How can a small protein grip a surface where aromatic rings and other oily side chains lie among charged ones? It has to shield the nonpolar groups from water while leaving the charges solvated or paired. That is the problem posed by this site on a four-helix bundle protein, and the candidate is a 72-residue minibinder.

Target sequence: MPTIKSFEELPVWKDARKFANKIYNLTNKFPKEENYGLTSQITRATVSIGSNIAEGFDRYSKKDFIKFLIIARGSISEIQNDLYIALDLKYIKQNDFQETYALAKELGKQINGFIKYLRLYDKNNSKDGKVNEEYCKYDF

Starting binder: PPSSYSDDSTVDEQLEFLKSLHAKLAKEYTFERKDIAAAIKEIEANDDDDEMRYNIKVLVNVLLFLLNEHDH

A model of the two together, with the target as the first chain:
Amino acid sequence: MPTIKSFEELPVWKDARKFANKIYNLTNKFPKEENYGLTSQITRATVSIGSNIAEGFDRYSKKDFIKFLIIARGSISEIQNDLYIALDLKYIKQNDFQETYALAKELGKQINGFIKYLRLYDKNNSKDGKVNEEYCKYDF
Amino acid sequence: PPSSYSDDSTVDEQLEFLKSLHAKLAKEYTFERKDIAAAIKEIEANDDDDEMRYNIKVLVNVLLFLLNEHDH
Repeated sequence: MPTIKSFEELPVWKDARKFANKIYNLTNKFPKEENYGLTSQITRATVSIGSNIAEGFDRYSKKDFIKFLIIARGSISEIQNDLYIALDLKYIKQNDFQETYALAKELGKQINGFIKYLRLYDKNNSKDGKVNEEYCKYDF
Repeated sequence: PPSSYSDDSTVDEQLEFLKSLHAKLAKEYTFERKDIAAAIKEIEANDDDDEMRYNIKVLVNVLLFLLNEHDH
């Protein structure tokens, strides 16, 4: 079977890839003085999202994957902070900020949902079980 | 404004669907990659329902991981 690299099929990975392209295009608006500062930080953080998703997926362990997904979520928070800095310094306009920040939130929400389901599934396996009653509370 | 009327009804239907599919995942691994492809098409078909689209995306992520874990 040649297709062992199935992380490319993950919606979350596809969205991380699109988000990274968005961030790189946005940094074209940053001044060159930031090349080793804000630009470097925000682009490194966005690359980290996709790479942690891909690496965690290849571990074939729910517990390990969750650890990588948590790191990816942390990188999203870092990007959100950096977007405020870029806005405050007037490197980007309000509409670019709002659009990019909303995409970051959507990606973070997807990662949070992924982590939540993996944790719930792991509990069910270890308990030979039924879905926990906490499913009844809108929490998938 | 609260979106608790018809949104709650739609969310209830999505919740029951996801609970059923999650129970299958927890027990049996009774799905195939073609079922995942169908779920992805459902994401595209529900462009107007952001909440349903997100729920299906999350579920597809989980299904793909579990299927891959099972095969290895």

All structures and outcomes here are computed rather than measured, with each effect coming from a comparison of how modelled interfaces score. Every mutant is made from, and compared with, the working design, meaning the best one so far.

## Loop position 25

What does L25Y do at a binder loop position with no lasting target contact?

The mutant scores far above the start and becomes the working design. Tyr25 makes no steady contact either, but the binder shifts, bringing its Tyr5 against target Pro11 and its Asp35 against target Tyr121. The benefit is probably indirect.

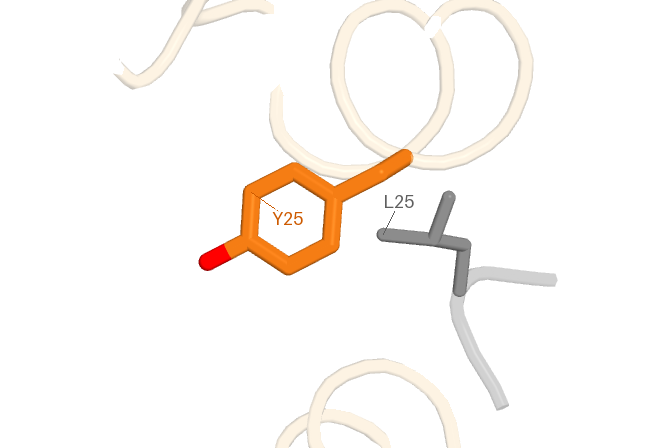
L25Y, with the old side chain gray and the new one orange; target residues, blue in the close-ups, are too distant to appear here. Here and below, any dashes link polar atoms that lie close in one sampled model; the description keeps to bonds found in a majority of the models.

## Neighbors in helix 2

How does R33Y/K34L fare, given that binder Arg33 only grazes target Tyr121 and binder Lys34 has no regular partner?

It scores far below the working design. The new tyrosine meets target Asn124 and Asn125, and the leucine reaches Tyr121, but the binder moves and its Asp35, Ile36 and Val62 all lose that ring. The new contacts seem a poor trade.

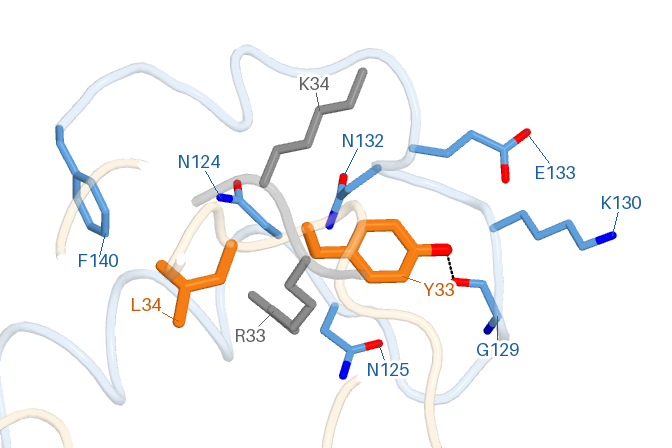
R33Y/K34L near target residues including Asn124, Asn125 and Lys130.

## Rings on two helices

Binder Ala39, in helix 2, skims target Tyr117 and Tyr121, while binder Tyr54, in helix 3, lies against and hydrogen-bonds to target Lys109 and Gln110. What comes of A39H/Y54F?

The predicted effect is positive, and both swaps are kept. In a shifted pose, His39 rests against both target tyrosines and hydrogen-bonds to Tyr121. Phe54 retains its packing without the bond to the Lys109 backbone. Histidine plausibly fills space that alanine left empty, though neither swap is tested alone.

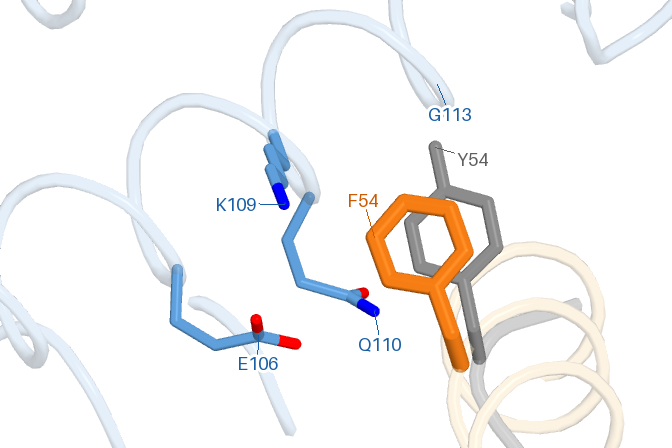
Y54F beside target Glu106, Lys109, Gln110 and Gly113.

## Shorter side chains at 36 and 57

Binder Ile36 touches target Tyr121, and binder Lys57 runs along target Pro11 and Gln110, forming a salt bridge with Asp15. What happens with I36V/K57N?

This pair is predicted to weaken binding. Val36 hardly reaches the tyrosine, and Asn57 keeps only the proline contact. Hydrogen bonds gained elsewhere apparently cannot repay the lost packing and charge pairing.

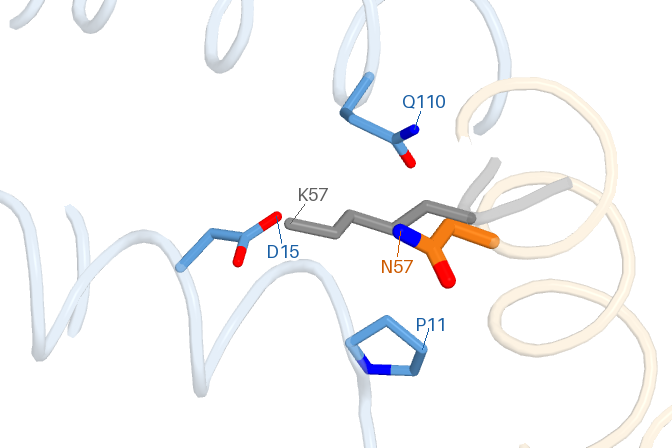
K57N with target Pro11, Asp15 and Gln110.

## Leucines in helix 3

One turn from the salt-bridging Lys57, binder Asn61 nestles against target Pro11, Val12 and Phe114 and hydrogen-bonds to the Val12 backbone. What if K57L/N61L makes both binder positions nonpolar?

The calculation strongly disfavors it. The model cannot place this binder reliably, so no new contacts can be read. Leucine's side chain forms neither salt bridges nor hydrogen bonds, which suggests that these polar links help position the helix.

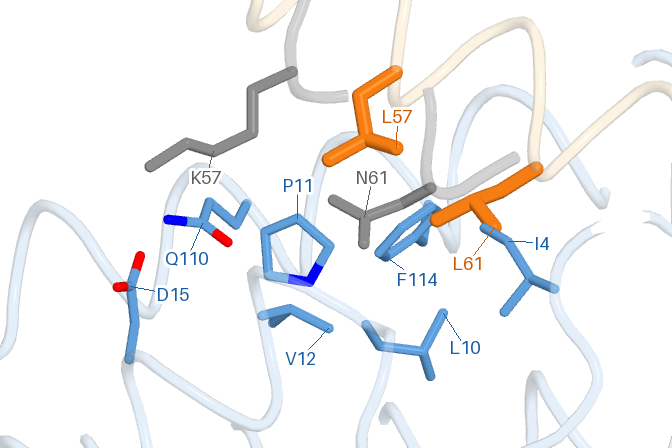
K57L/N61L with target residues including Pro11, Val12, Asp15 and Phe114.

## The middle of helix 3

What is the effect of L59V/V60G, where binder Leu59 leans on target Tyr117 and binder Val60 on target Pro11?

The predicted effect is large and negative. Val59 still meets the tyrosine, but Gly60 loses the proline and the binder repositions. Glycine may cost both nonpolar contact and helix stability.

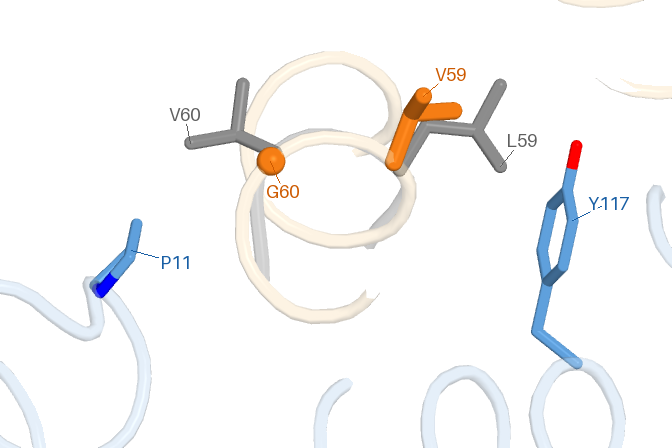
L59V/V60G with target Pro11 and Tyr117.

## Positions 12 and 68

Binder Asp12, in helix 1, has no stable target partner, whereas binder Asn68, in helix 3, touches target Phe57 and Tyr60. How does D12E/N68H compare?

It scores above the working design and replaces it. His68 keeps both aromatic neighbors, adds target Lys5 and hydrogen-bonds to the Phe57 backbone. Contacts between helix 2 and target Tyr121 also rearrange. Since Glu12 remains unengaged, the histidine is the likelier contributor.

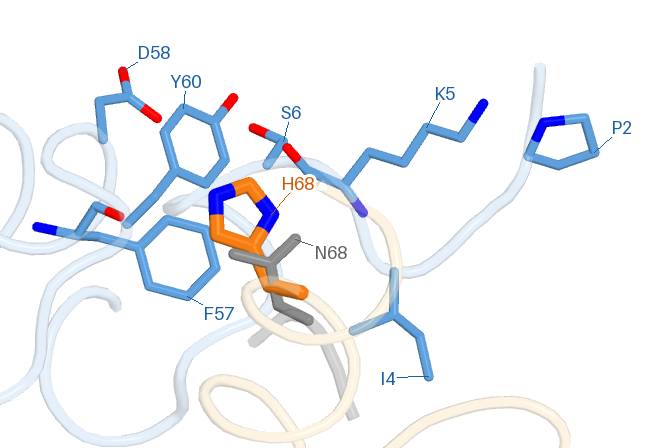
N68H among target residues including Lys5, Phe57 and Tyr60.

## The aromatics at 5 and 31

Binder Tyr5, in a loop, covers target Pro11, and binder Phe31, in helix 2, contacts target Leu120, Tyr121 and Ser126. What follows from Y5M/F31L?

Binding is predicted to weaken greatly. Met5 stays on the proline and makes a backbone hydrogen bond to target Lys14, but Leu31 holds no steady contact. Losing the phenyl ring's reach is a plausible cause, although the methionine may share the blame.

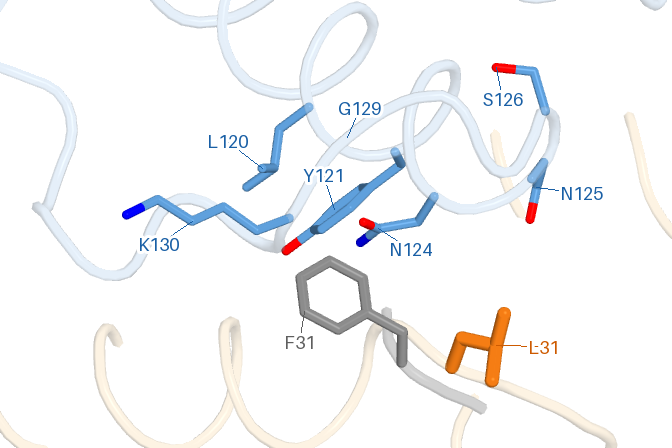
F31L near target residues including Leu120, Tyr121 and Ser126.

## One turn apart at 61 and 65

Binder Asn61 bonds to the target's Val12 backbone, and binder Phe65 sits in a pocket that includes target Phe57, Tyr60, Phe65, Phe114 and Leu118. Where does N61M/F65S land?

It scores far below the working design. Met61 adds contact with target Leu10 but forfeits the hydrogen bond, Ser65 only brushes the pocket walls, and the pose changes. A small hydroxyl side chain probably leaves this oily hollow underfilled.

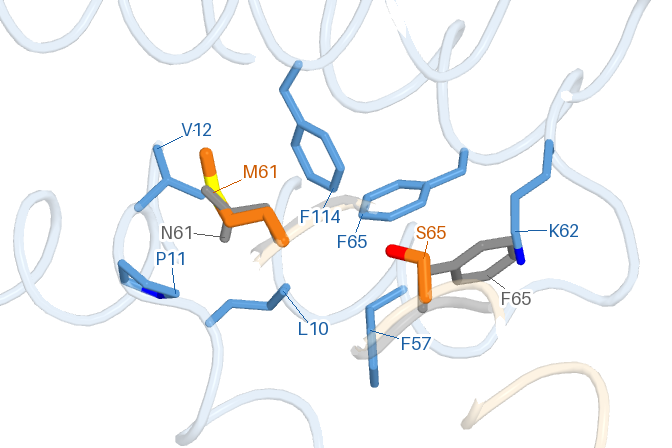
N61M/F65S with target residues including Val12, Phe57, Phe65 and Phe114.

## Polar groups at 43 and 62

Binder Ile43 lightly touches target Tyr135, while binder Val62 lies among target Phe114, Tyr117 and Tyr121. What does I43Q/V62E do?

The predicted effect is strongly negative. The binder shifts, Gln43 has no lasting partner, and Glu62 retains only Tyr117. Several helix 2 contacts with target Tyr121 also disappear. The cost of stripping water from a carboxylate among aromatic rings is a likely reason.

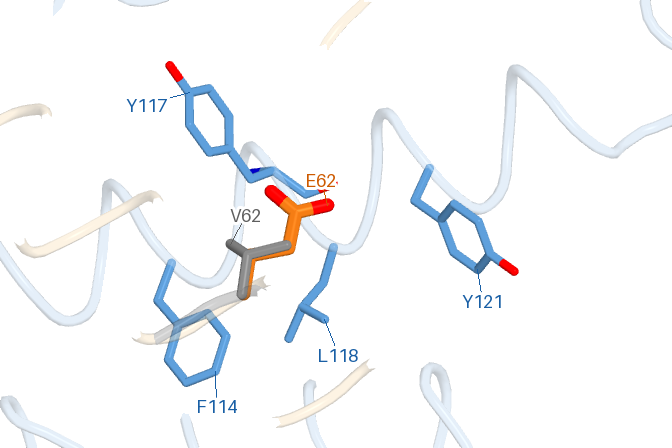
V62E with target Phe114, Tyr117, Leu118 and Tyr121.

## Tryptophan and lysine

How about V62W/H68K, which enlarges the valine amid those three rings and replaces the binder histidine touching target Lys5, Phe57 and Tyr60?

This mutant is heavily disfavored by the calculation. Trp62 keeps all three aromatic partners, though binder Ile36 loses target Tyr121. Lys68 preserves the bond to target Phe57 but gives up Lys5 and Tyr60. Crowding at 62, loss of the ring at 68, or both could be responsible.

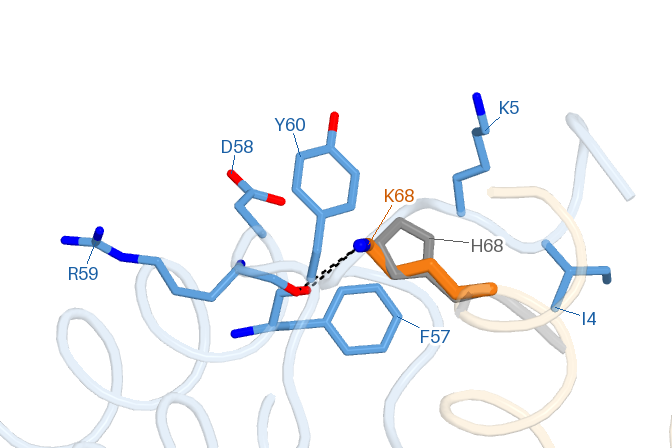
H68K beside target residues including Lys5, Phe57 and Tyr60.

## Positions 42 and 68

Binder Glu42, in helix 2, pairs with target Lys130 and contacts Tyr135, while binder His68 bonds to the target's Phe57 backbone. What does E42T/H68Y bring?

It scores below the working design. Thr42 merely grazes target Glu133. Tyr68 hydrogen-bonds to target Asp58 and Tyr60 in place of Phe57, and binder Phe31 loses two of its partners. The new bonds may not offset these losses and the missing salt bridge.

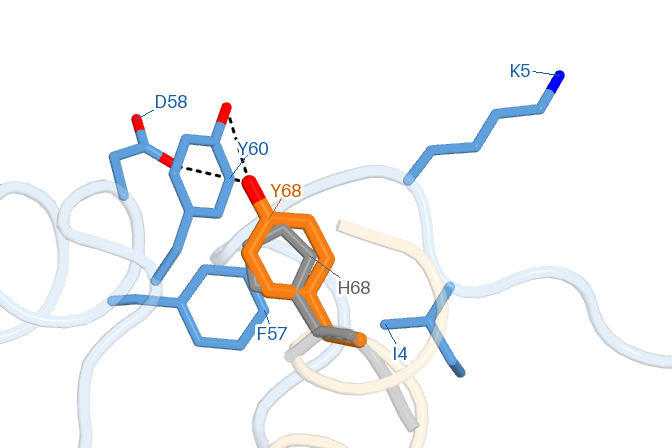
H68Y with target Ile4, Lys5, Phe57, Asp58 and Tyr60.

## Helix 1 and the following loop

Neither binder Gln14 nor binder Ala26 maintains contact with the target. Does Q14N/A26P change anything?

It is predicted to strengthen binding, and both swaps join the working design. Neither new residue engages the target. Elsewhere, binder Val58 gains packing against target Gln110, while binder Phe31 and Glu42 lose some. The contacts do not explain the gain, though proline might stiffen the loop.

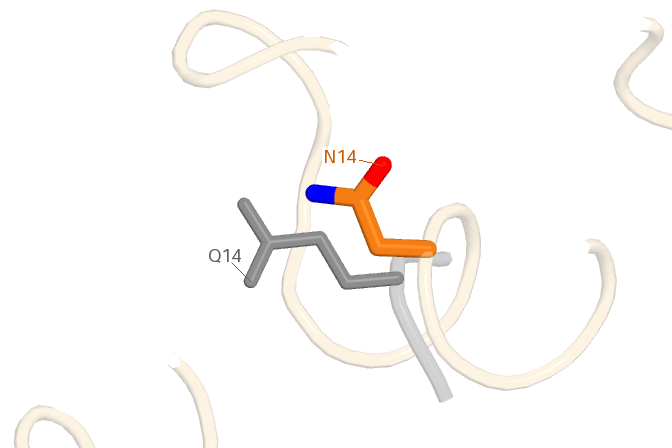
Q14N, with no target residue near enough to show.

## Positions 35 and 58

Binder Asp35 hydrogen-bonds to target Tyr121, and binder Val58 fits against target Gln110, Gly113 and Tyr117. How does D35W/V58N turn out?

The calculation disfavors it by a wide margin. Trp35 spreads over target Tyr117, Leu120 and Tyr121 without the hydrogen bond, and Asn58 leaves Gln110 and bonds to the target's Phe114 backbone. Binder Phe31, Ile36 and His39 each lose an interaction. Tryptophan may displace these neighbors, and asparagine may be too polar for valine's place.

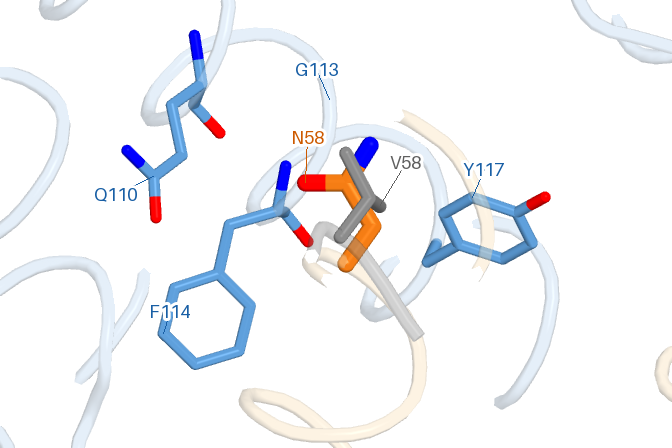
V58N with target Gln110, Gly113, Phe114 and Tyr117.

## Helix 2 and the tail

What results from F31L/H72M, when binder Phe31 rests on target Leu120 and Tyr121 and the binder's terminal His72 on target Tyr60?

The predicted effect is negative. Leu31 meets target Asn124 and Gly129 instead, and Met72 scarcely reaches Tyr60. Both mutants containing F31L lose its original partners, which suggests a preference for the ring without isolating it.

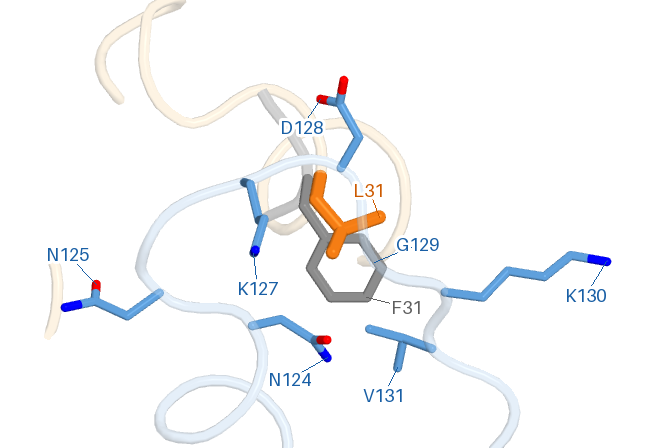
F31L near target residues including Asn124 and Gly129.

## Small residues at 4 and 57

Binder Ser4, in a loop, has no persistent partner, while binder Lys57 bridges to target Asp15. What does S4A/K57G do?

The mutant scores below the working design. Ala4 remains unengaged, and Gly57 has no salt bridge and only faint contact with target Pro11 and Gln110. Losing lysine's length and charge again seems the likelier cause.

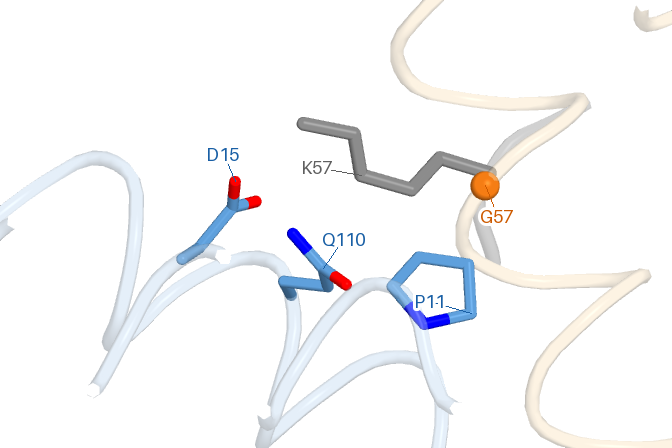
K57G with target Pro11, Asp15 and Gln110.

## Side-chain size at 62 and 64

Binder Val62 contacts target Phe114, Tyr117 and Tyr121, and binder Leu64 lies against target Glu9 and Leu10. How does V62L/L64G fare?

It is predicted to weaken binding. Leu62 keeps the same partners, but Gly64 makes only glancing contacts, and binder His68 loses its bond to the target backbone. New contacts with target Pro2 apparently do not compensate for trading a leucine for a flexible glycine.

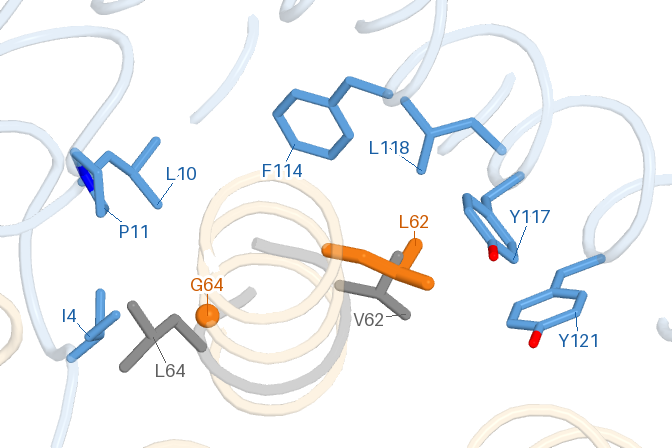
V62L/L64G with target residues including Leu10, Phe114, Tyr117 and Tyr121.

## The resulting design

Which design comes out best? It carries L25Y, A39H/Y54F, D12E/N68H and Q14N/A26P, scores far above the start and has a confidently predicted interface.

Final binder: PPSSYSDDSTVEENLEFLKSLHAKYPKEYTFERKDIAAHIKEIEANDDDDEMRFNIKVLVNVLLFLLHEHDH

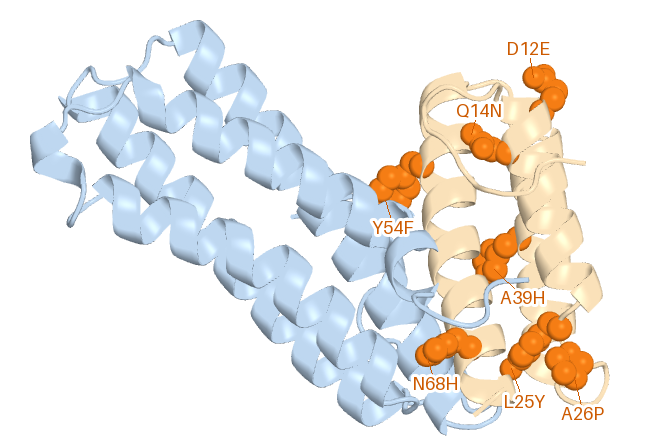
The final complex, with the target pale blue, the binder pale orange and side chains that differ from the start as orange spheres.

## What does this target want from a binder?

The predictions favor an interface carried by binder helix 3. It offers a large aromatic at 65 for the target's phenylalanine-rich pocket, compact nonpolar residues at 58 and 62 beside target Tyr117, and aliphatic side chains at 60 and 64 for target Pro11 and Leu10. Polar links accompany this packing: binder Lys57 to target Asp15, and binder Asn61 and His68 to the target backbone at Val12 and Phe57.

On helix 2, the favored set is Phe31, Asp35, Ile36 and His39, which surrounds target Tyr117 and Tyr121 with packing and hydrogen bonds. Positions outside the interface also deserve attention, since L25Y alone brings a large predicted gain.

The calculations disfavor mutants that put glycine in helix 3, place charge or great bulk at 62, remove the polar links at 57 and 61, or take the rings from 31 and 65. Because those swaps all come in pairs, each single-position preference remains an inference.